The nanobody covered a surface made up of a loop, the helical residues on either side of it, and a neighboring stretch of strand. This surface belonged to the target, a winged helix DNA-binding domain-containing protein from Streptosporangiaceae. All structures and binding effects described here were predicted by computation, and none was measured.

Target sequence: MSGSVAHPRMGIDAVIHPPIRFSVIAILSRHRNFEFGKMCDAVGISAAVLSKHMTSLEAAGYIQVQKGYVGRRPRTWLSITAPGADAFERHTAALLAISRGPS

Starting nanobody: QVQLQESGGGLVQAGGSLRLSCTTSGRTHILHVISWFRQAPGEEREFVGAINYDGPSTYYADSVKGRFTISRDNAKNTFYLQMNSLKTEDTAVYYCAASEGFDLTADEKKYDYWGQGTQVTVSS

In silico complex, binder last:
């Protein structure tokens, strides 16, 4: 068996690593409830593109999607799950470890 | 247990400004919306505005839009109602309310927790 620890890249999460999904989950790690339309604006992407990436994050169990209202207008709310928060922390730590290199 | 405490009420001249504060404590992690309501003597309680507890969305009553702004401290346990261009019609007891639900709504029945209120009096 190897006498060394696995390379930090093994901590990269393939669901979170794509830049758009990383950007989305990073925002949700800082804000418990986030409106879908506001997320489009914050990340600079269309509703169709965000919806596609939300499907991937939701399938992984990293986010929750809930319907609700602002006033009388229907809205979609996004929030991070506990597994999603944990996955984001591990992924960020892996990226940092890669960028720092071996000491 | 969730507790809400309003402060910052007082007497102000018409055209003036006042900032109210709402401090939340207890099990605040279950809260998704903070709102302000007001009640003048002999009137029903009226919605003023709402904000995400931890997020960017806001919603205001038409009567205050453009004059009132809801914001929060970076600590996220204190919320503010900045009231500018005050009118005598704004005289009321102002209440802070909180909801476990996600809706930014004028329906007071959707709000689970309420403060004791703070008096705002606008003189002419």

Residues were numbered sequentially along each chain, not by an antibody scheme. In the starting model, the binder's CDR1 loop hydrogen-bonded through its backbone to target R32. CDR2 lay across target H31 to E35 and reached K38, V70, G71 and W77, while CDR3 ran along the target's Q66 to G71 segment and also met N33 and W77. Each round made one mutation in the working design, the best binder so far, and was judged against it.

The first round, F102->D, was strongly disfavored by the calculation. The CDR3 phenylalanine had rested against target N33, Q66 and W77, and with aspartate the nanobody could not be placed reliably. A short, charged side chain was probably a poor substitute for a ring beside the tryptophan. The starting sequence remained the working design.

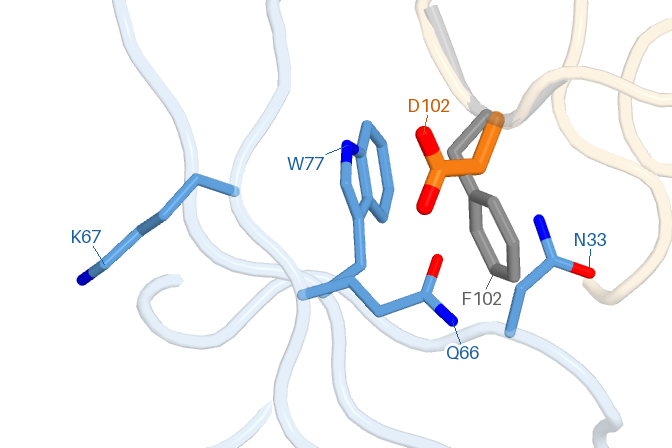
Binder F102->D is overlaid on the earlier pose, with the old side chain gray, the new one orange and target N33, Q66, K67 and W77 blue. Here and below, any dashes link polar atoms that lie close in one sampled model; the text goes by what most predictions agree on, which may be fewer bonds.

H32->N in CDR1 was favored and entered the working design. Histidine had only grazed target N33, whereas asparagine hydrogen-bonded to it. The compact amide apparently suited this polar partner, even though binder D54 lost its hydrogen bond to target H31.

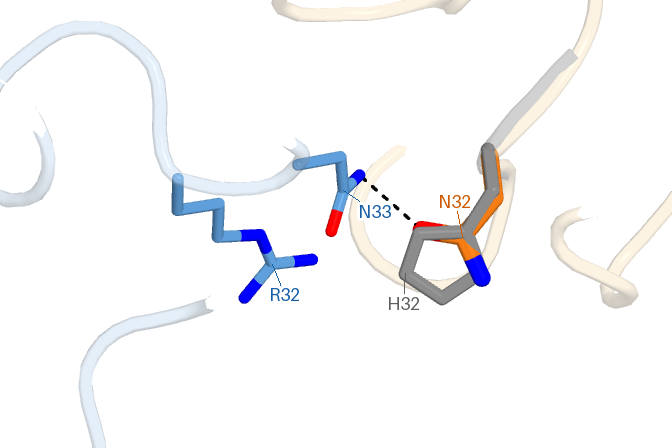
Binder H32->N is shown with target R32 and N33.

L104->D in CDR3 was heavily disfavored and was discarded. Leucine had lain against target V70 and W77 while its backbone paired with those of Y69 and G71. The variant gave no dependable model of the complex, plausibly because a carboxylate is costly to bury against nonpolar side chains.

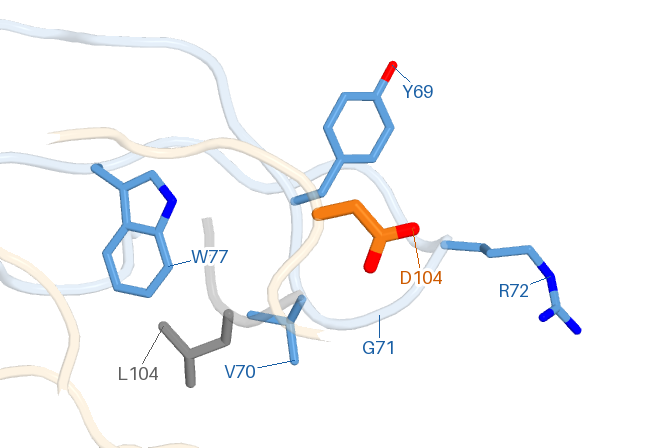
Binder L104->D is overlaid on the earlier pose beside target Y69 to R72 and W77.

T58->S in CDR2 was neither favored nor disfavored, and was not kept. Both side chains made only marginal contact with target V70, so the threonine methyl group probably contributed little.

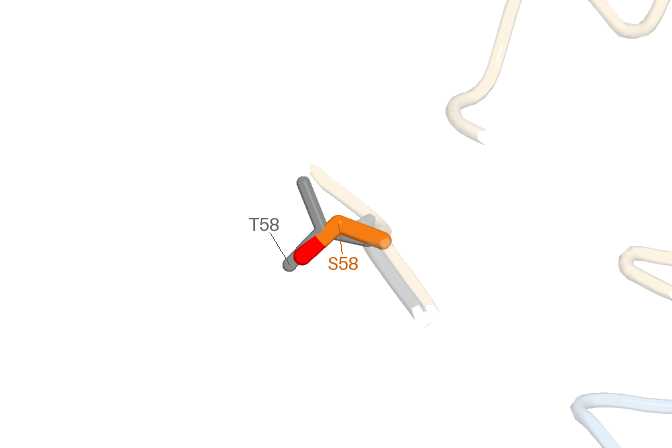
Binder T58->S is shown with no target residue near enough to draw.

D103->E in CDR3 left the prediction essentially unchanged, and aspartate stayed. It had contacted target G68 and Y69 and hydrogen-bonded to the Y69 backbone, while the longer glutamate only leaned on Y69. New contacts from CDR2 to target H31 and N33 may have offset the loss.

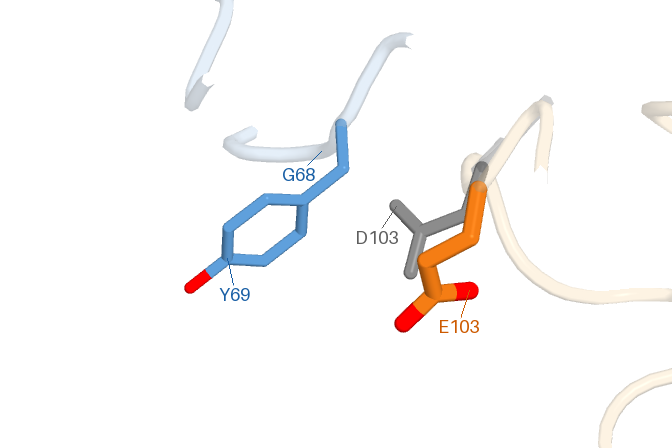
Binder D103->E appears beside target G68 and Y69.

P56->R in CDR2 was disfavored, so proline was retained. Proline had touched target F34 and K38, but arginine reached only F34, and backbone hydrogen bonds from binder H29 and D54 to the target loop disappeared. A positive charge near the lysine may have been unwelcome, and proline's rigidity may have helped shape CDR2.

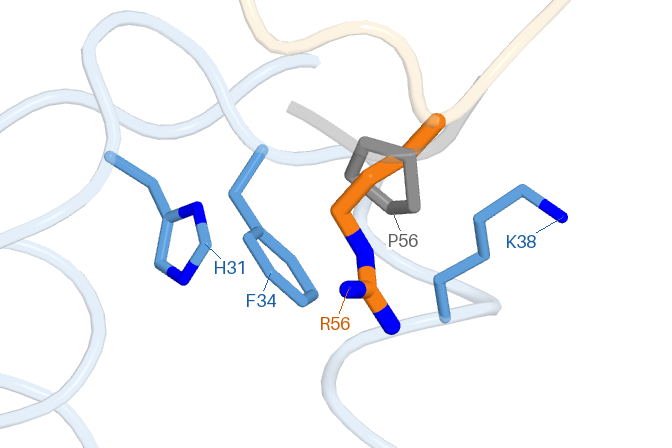
Binder P56->R is shown with target H31, F34 and K38.

H29->S in CDR1 was favored by the calculation and was carried forward alongside H32->N. The histidine's backbone had hydrogen-bonded to target R32, which serine merely brushed in this model. Other contacts, with target R30, N33 and W77, were also lost, so the contacts did not explain the gain.

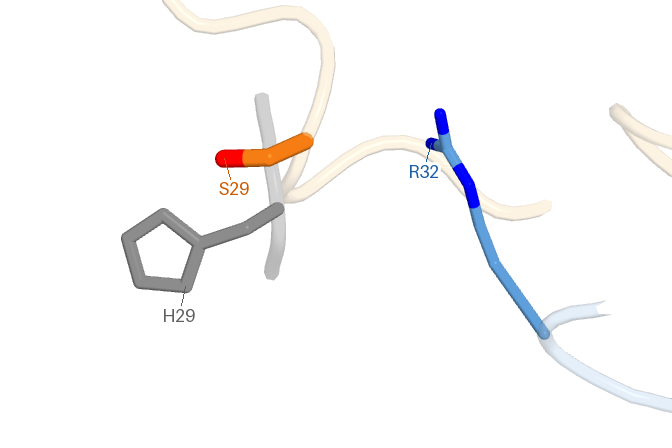
Binder H29->S appears next to target R32.

The next round, L104->W, was strongly disfavored, and leucine stayed. Its fit against target V70 and W77 gave way to a complex that could not be modelled with confidence. Tryptophan is also largely nonpolar, which suggested that size and shape mattered here as well.

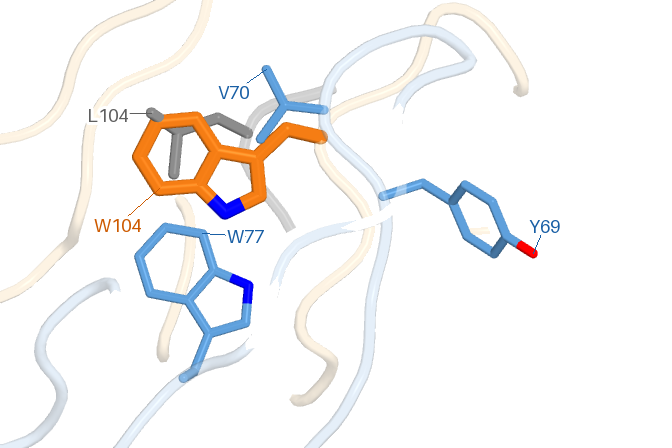
Binder L104->W is shown with target Y69, V70 and W77.

D103->S was favored and joined the working design. Serine gave up the contact with target G68 but still touched Y69 and hydrogen-bonded to its backbone. Elsewhere, binder N52 gained a hydrogen bond to target W77, and binder D54 lost its salt bridge to target R32. A small hydroxyl seemed sufficient beside the strand, without the cost of partly burying a charge.

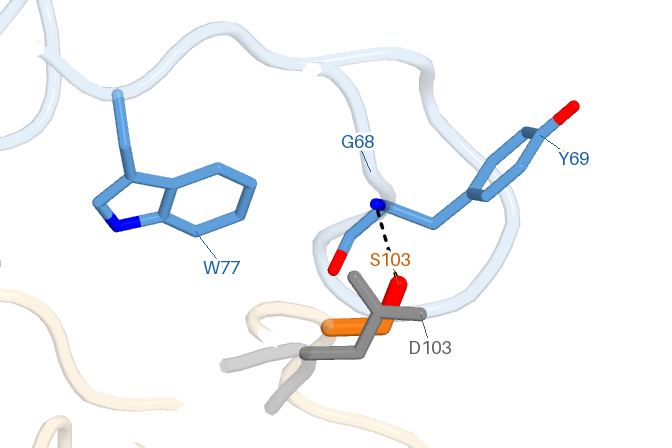
Binder D103->S is shown with target G68, Y69 and W77.

D54->H in CDR2 was disfavored by a wide margin and was dropped. Aspartate had nestled against target H31 and R32, hydrogen-bonding to H31 and the R32 backbone, while its own backbone bonded to R32 and N33. Histidine touched R32 and N33 but, of these bonds, kept only the backbone pairing with R32. The ring evidently could not replace the carboxylate.

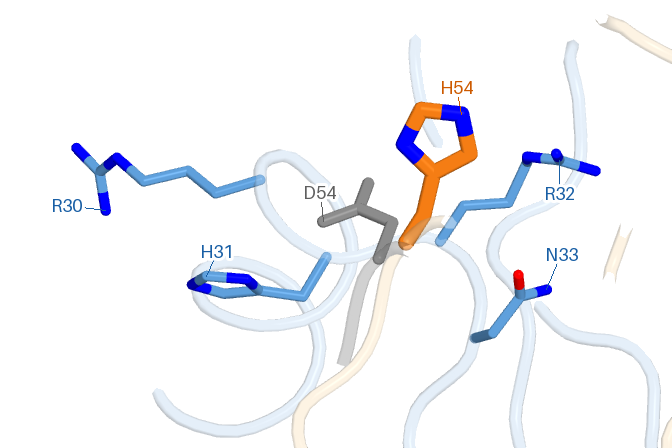
Binder D54->H appears against target R30 to N33.

D54->I was also heavily disfavored and was not adopted. Isoleucine still lay against target H31 and R32 but made none of aspartate's hydrogen bonds, and binder N52 lost its bond to target W77. Filling the space was apparently not enough on this polar loop.

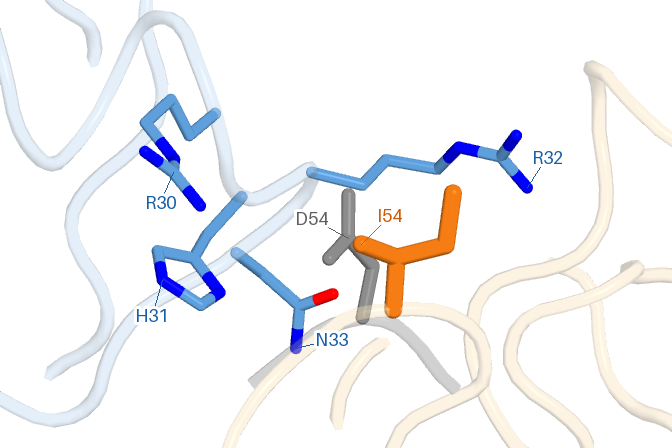
Binder D54->I is shown with target R30 to N33.

With D54->R, the calculation strongly disfavored the variant, leaving aspartate in place. The hydrogen-bond network vanished, and the new positive charge sat close to target R32, where repulsion probably added to the penalty.

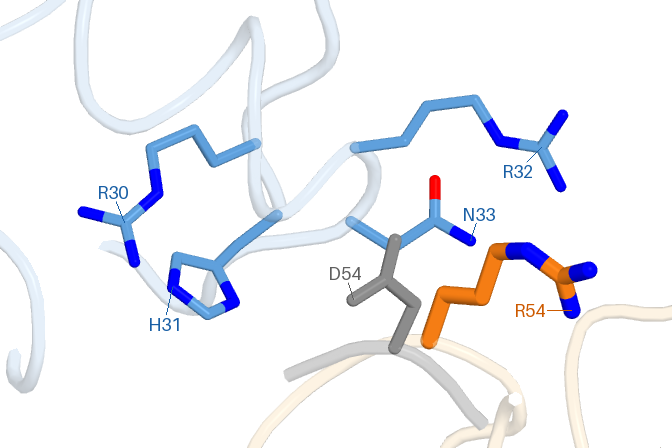
Binder D54->R appears beside target R30 to N33.

N52->F in CDR2 was sharply disfavored and was set aside. Asparagine had contacted target N33 and W77 and hydrogen-bonded to the latter. Phenylalanine met V70 and W77 without that bond, and binder D54 lost its hold on target H31 despite regaining the salt bridge. The ring may have crowded its neighbors out of position.

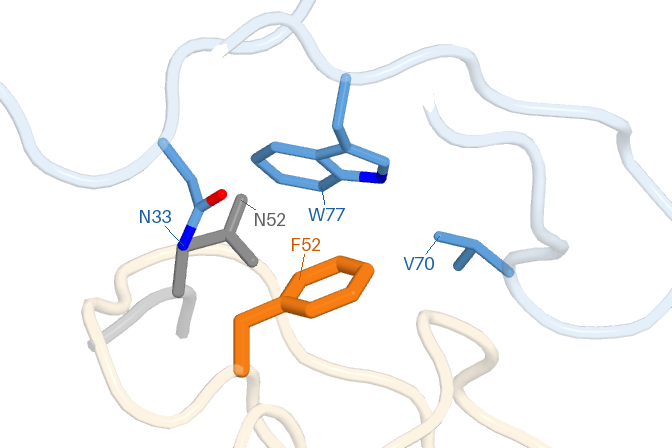
Binder N52->F is shown with target N33, V70 and W77.

S103->I was strongly disfavored, so serine remained. Isoleucine touched target Y69 but lost the hydrogen bond to its backbone, and binder L104 shifted from target V70 to W77. Because glutamate had earlier lost the same bond without penalty, the branched, nonpolar side chain was the likelier cause.

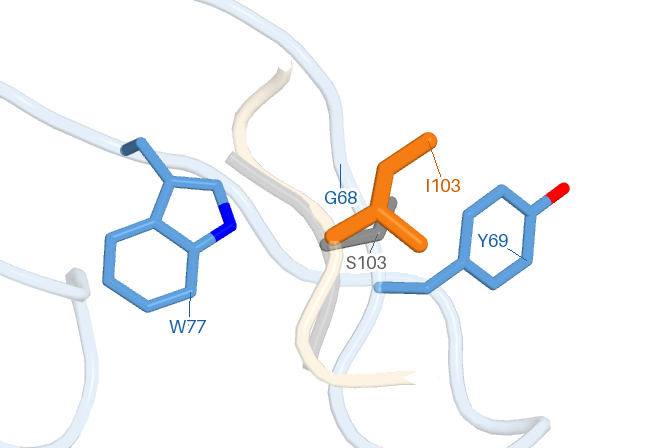
Binder S103->I appears with target G68, Y69 and W77.

D54->Y was heavily disfavored and was rejected. Like histidine, tyrosine rested on target R32 and N33 and retained only the backbone pairing with R32. Binder T28 and L31 also lost their backbone bonds to target R32, suggesting that the disturbance spread to CDR1.

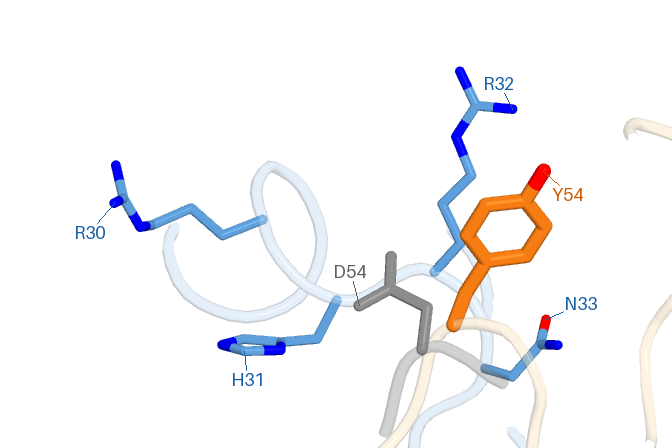
Binder D54->Y is shown against target R30 to N33.

L104->W, repeated now that the working design carried S103, was again strongly disfavored and not kept. Leucine had contacted target V70 and paired with the backbones of Y69 and G71, whereas tryptophan yielded no trustworthy placement. The smaller neighbor had apparently made no room for the bulky ring.

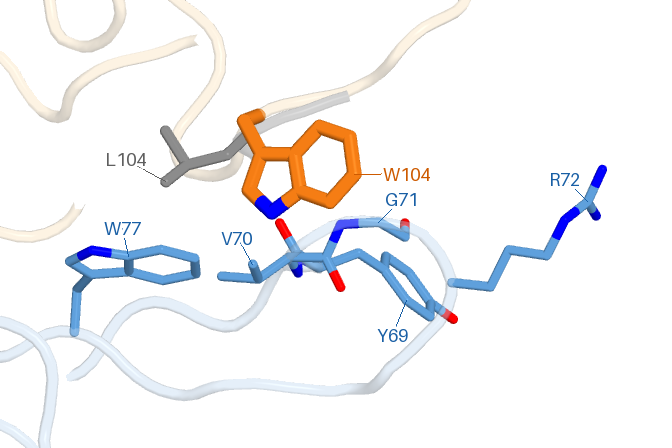
Binder L104->W is overlaid on the earlier pose with target Y69 to R72 and W77.

D54->L was disfavored by a large margin, and aspartate stayed. Leucine preserved the main-chain bonds to target R32 and N33, but lost contact with H31 and the side-chain bond to the R32 backbone. Since leucine resembles aspartate in shape, this pointed to the carboxylate itself as the important feature.

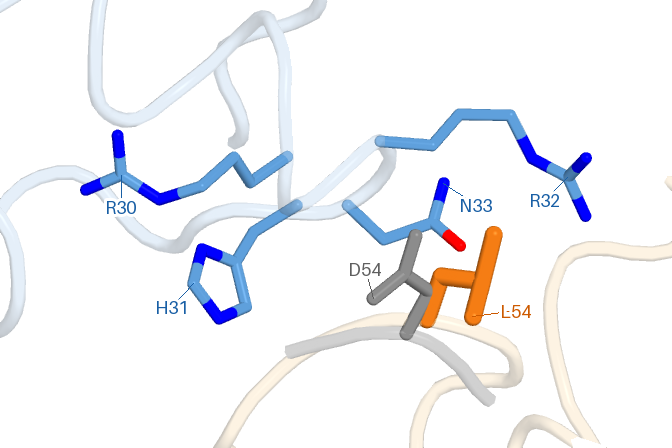
Binder D54->L appears with target R30 to N33.

N52->Y was strongly disfavored and was discarded. Tyrosine still hydrogen-bonded to target W77, but traded contact with N33 for V70, and binder D54 lost its bond to target H31. Both aromatic replacements thus fared poorly with or without the W77 bond, which implicated their bulk.

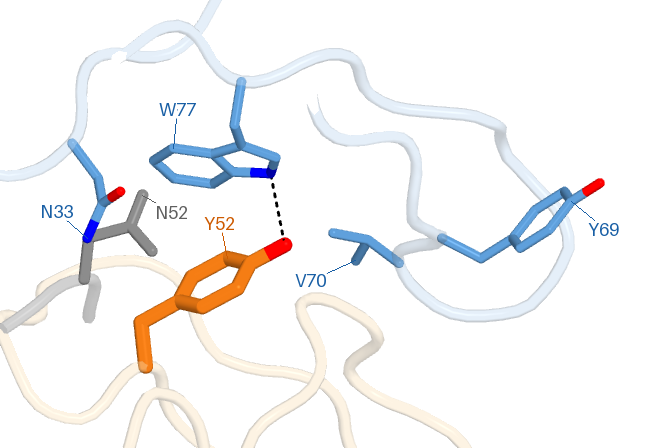
Binder N52->Y is shown with target N33, Y69, V70 and W77.

P56->F was heavily disfavored, and the working design was unchanged. Phenylalanine kept proline's contacts with target F34 and K38 and added H31, while binder N52 lost its hydrogen bond to target W77. The local contacts did not explain the result, though removing proline may again have loosened CDR2.

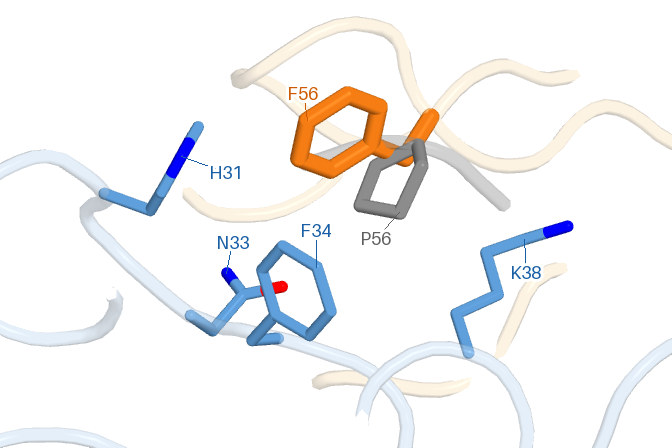
Binder P56->F appears with target H31, N33, F34 and K38.

The best design overall combined H29->S, H32->N and D103->S. The calculation strongly favored it over the starting nanobody and modelled its interface with confidence.

Final nanobody: QVQLQESGGGLVQAGGSLRLSCTTSGRTSILNVISWFRQAPGEEREFVGAINYDGPSTYYADSVKGRFTISRDNAKNTFYLQMNSLKTEDTAVYYCAASEGFSLTADEKKYDYWGQGTQVTVSS

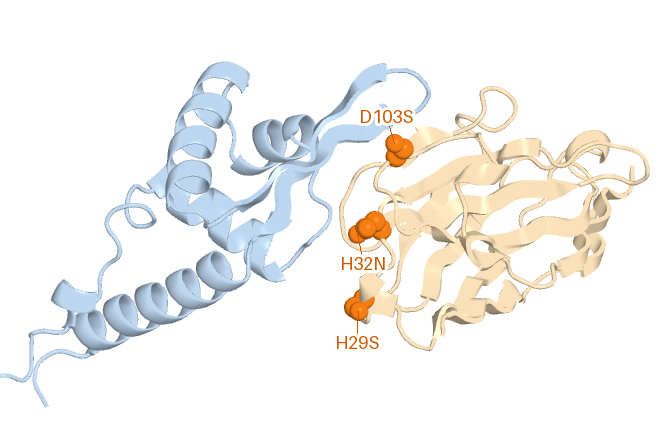
The final complex is shown with the target pale blue, the binder pale orange and the side chains that differ from the start as orange spheres.

Overall, the predictions favored a binder that met the target's H31 to N33 loop with compact polar groups. Binder D54 was central there, and aromatic, aliphatic and positive replacements were all strongly disfavored. Its hydrogen bonds seemed to matter more than its salt bridge, which the final model lacked. In CDR1, serine at 29 and asparagine at 32 were preferred to histidine, and the backbones of binder T28, S29 and L31 all bonded to target R32 in the final model. CDR2 did best with asparagine at 52 and with proline at 56, against target F34 and K38.

Along the target's strand surface, the predictions favored phenylalanine at binder position 102 against target Q66 and W77, a small hydroxyl at 103 for the target Y69 backbone, and leucine at 104 against target V70. They argued against aspartate at 102 or 104, isoleucine at 103, arginine at 56, and large rings at 52, 56 or 104.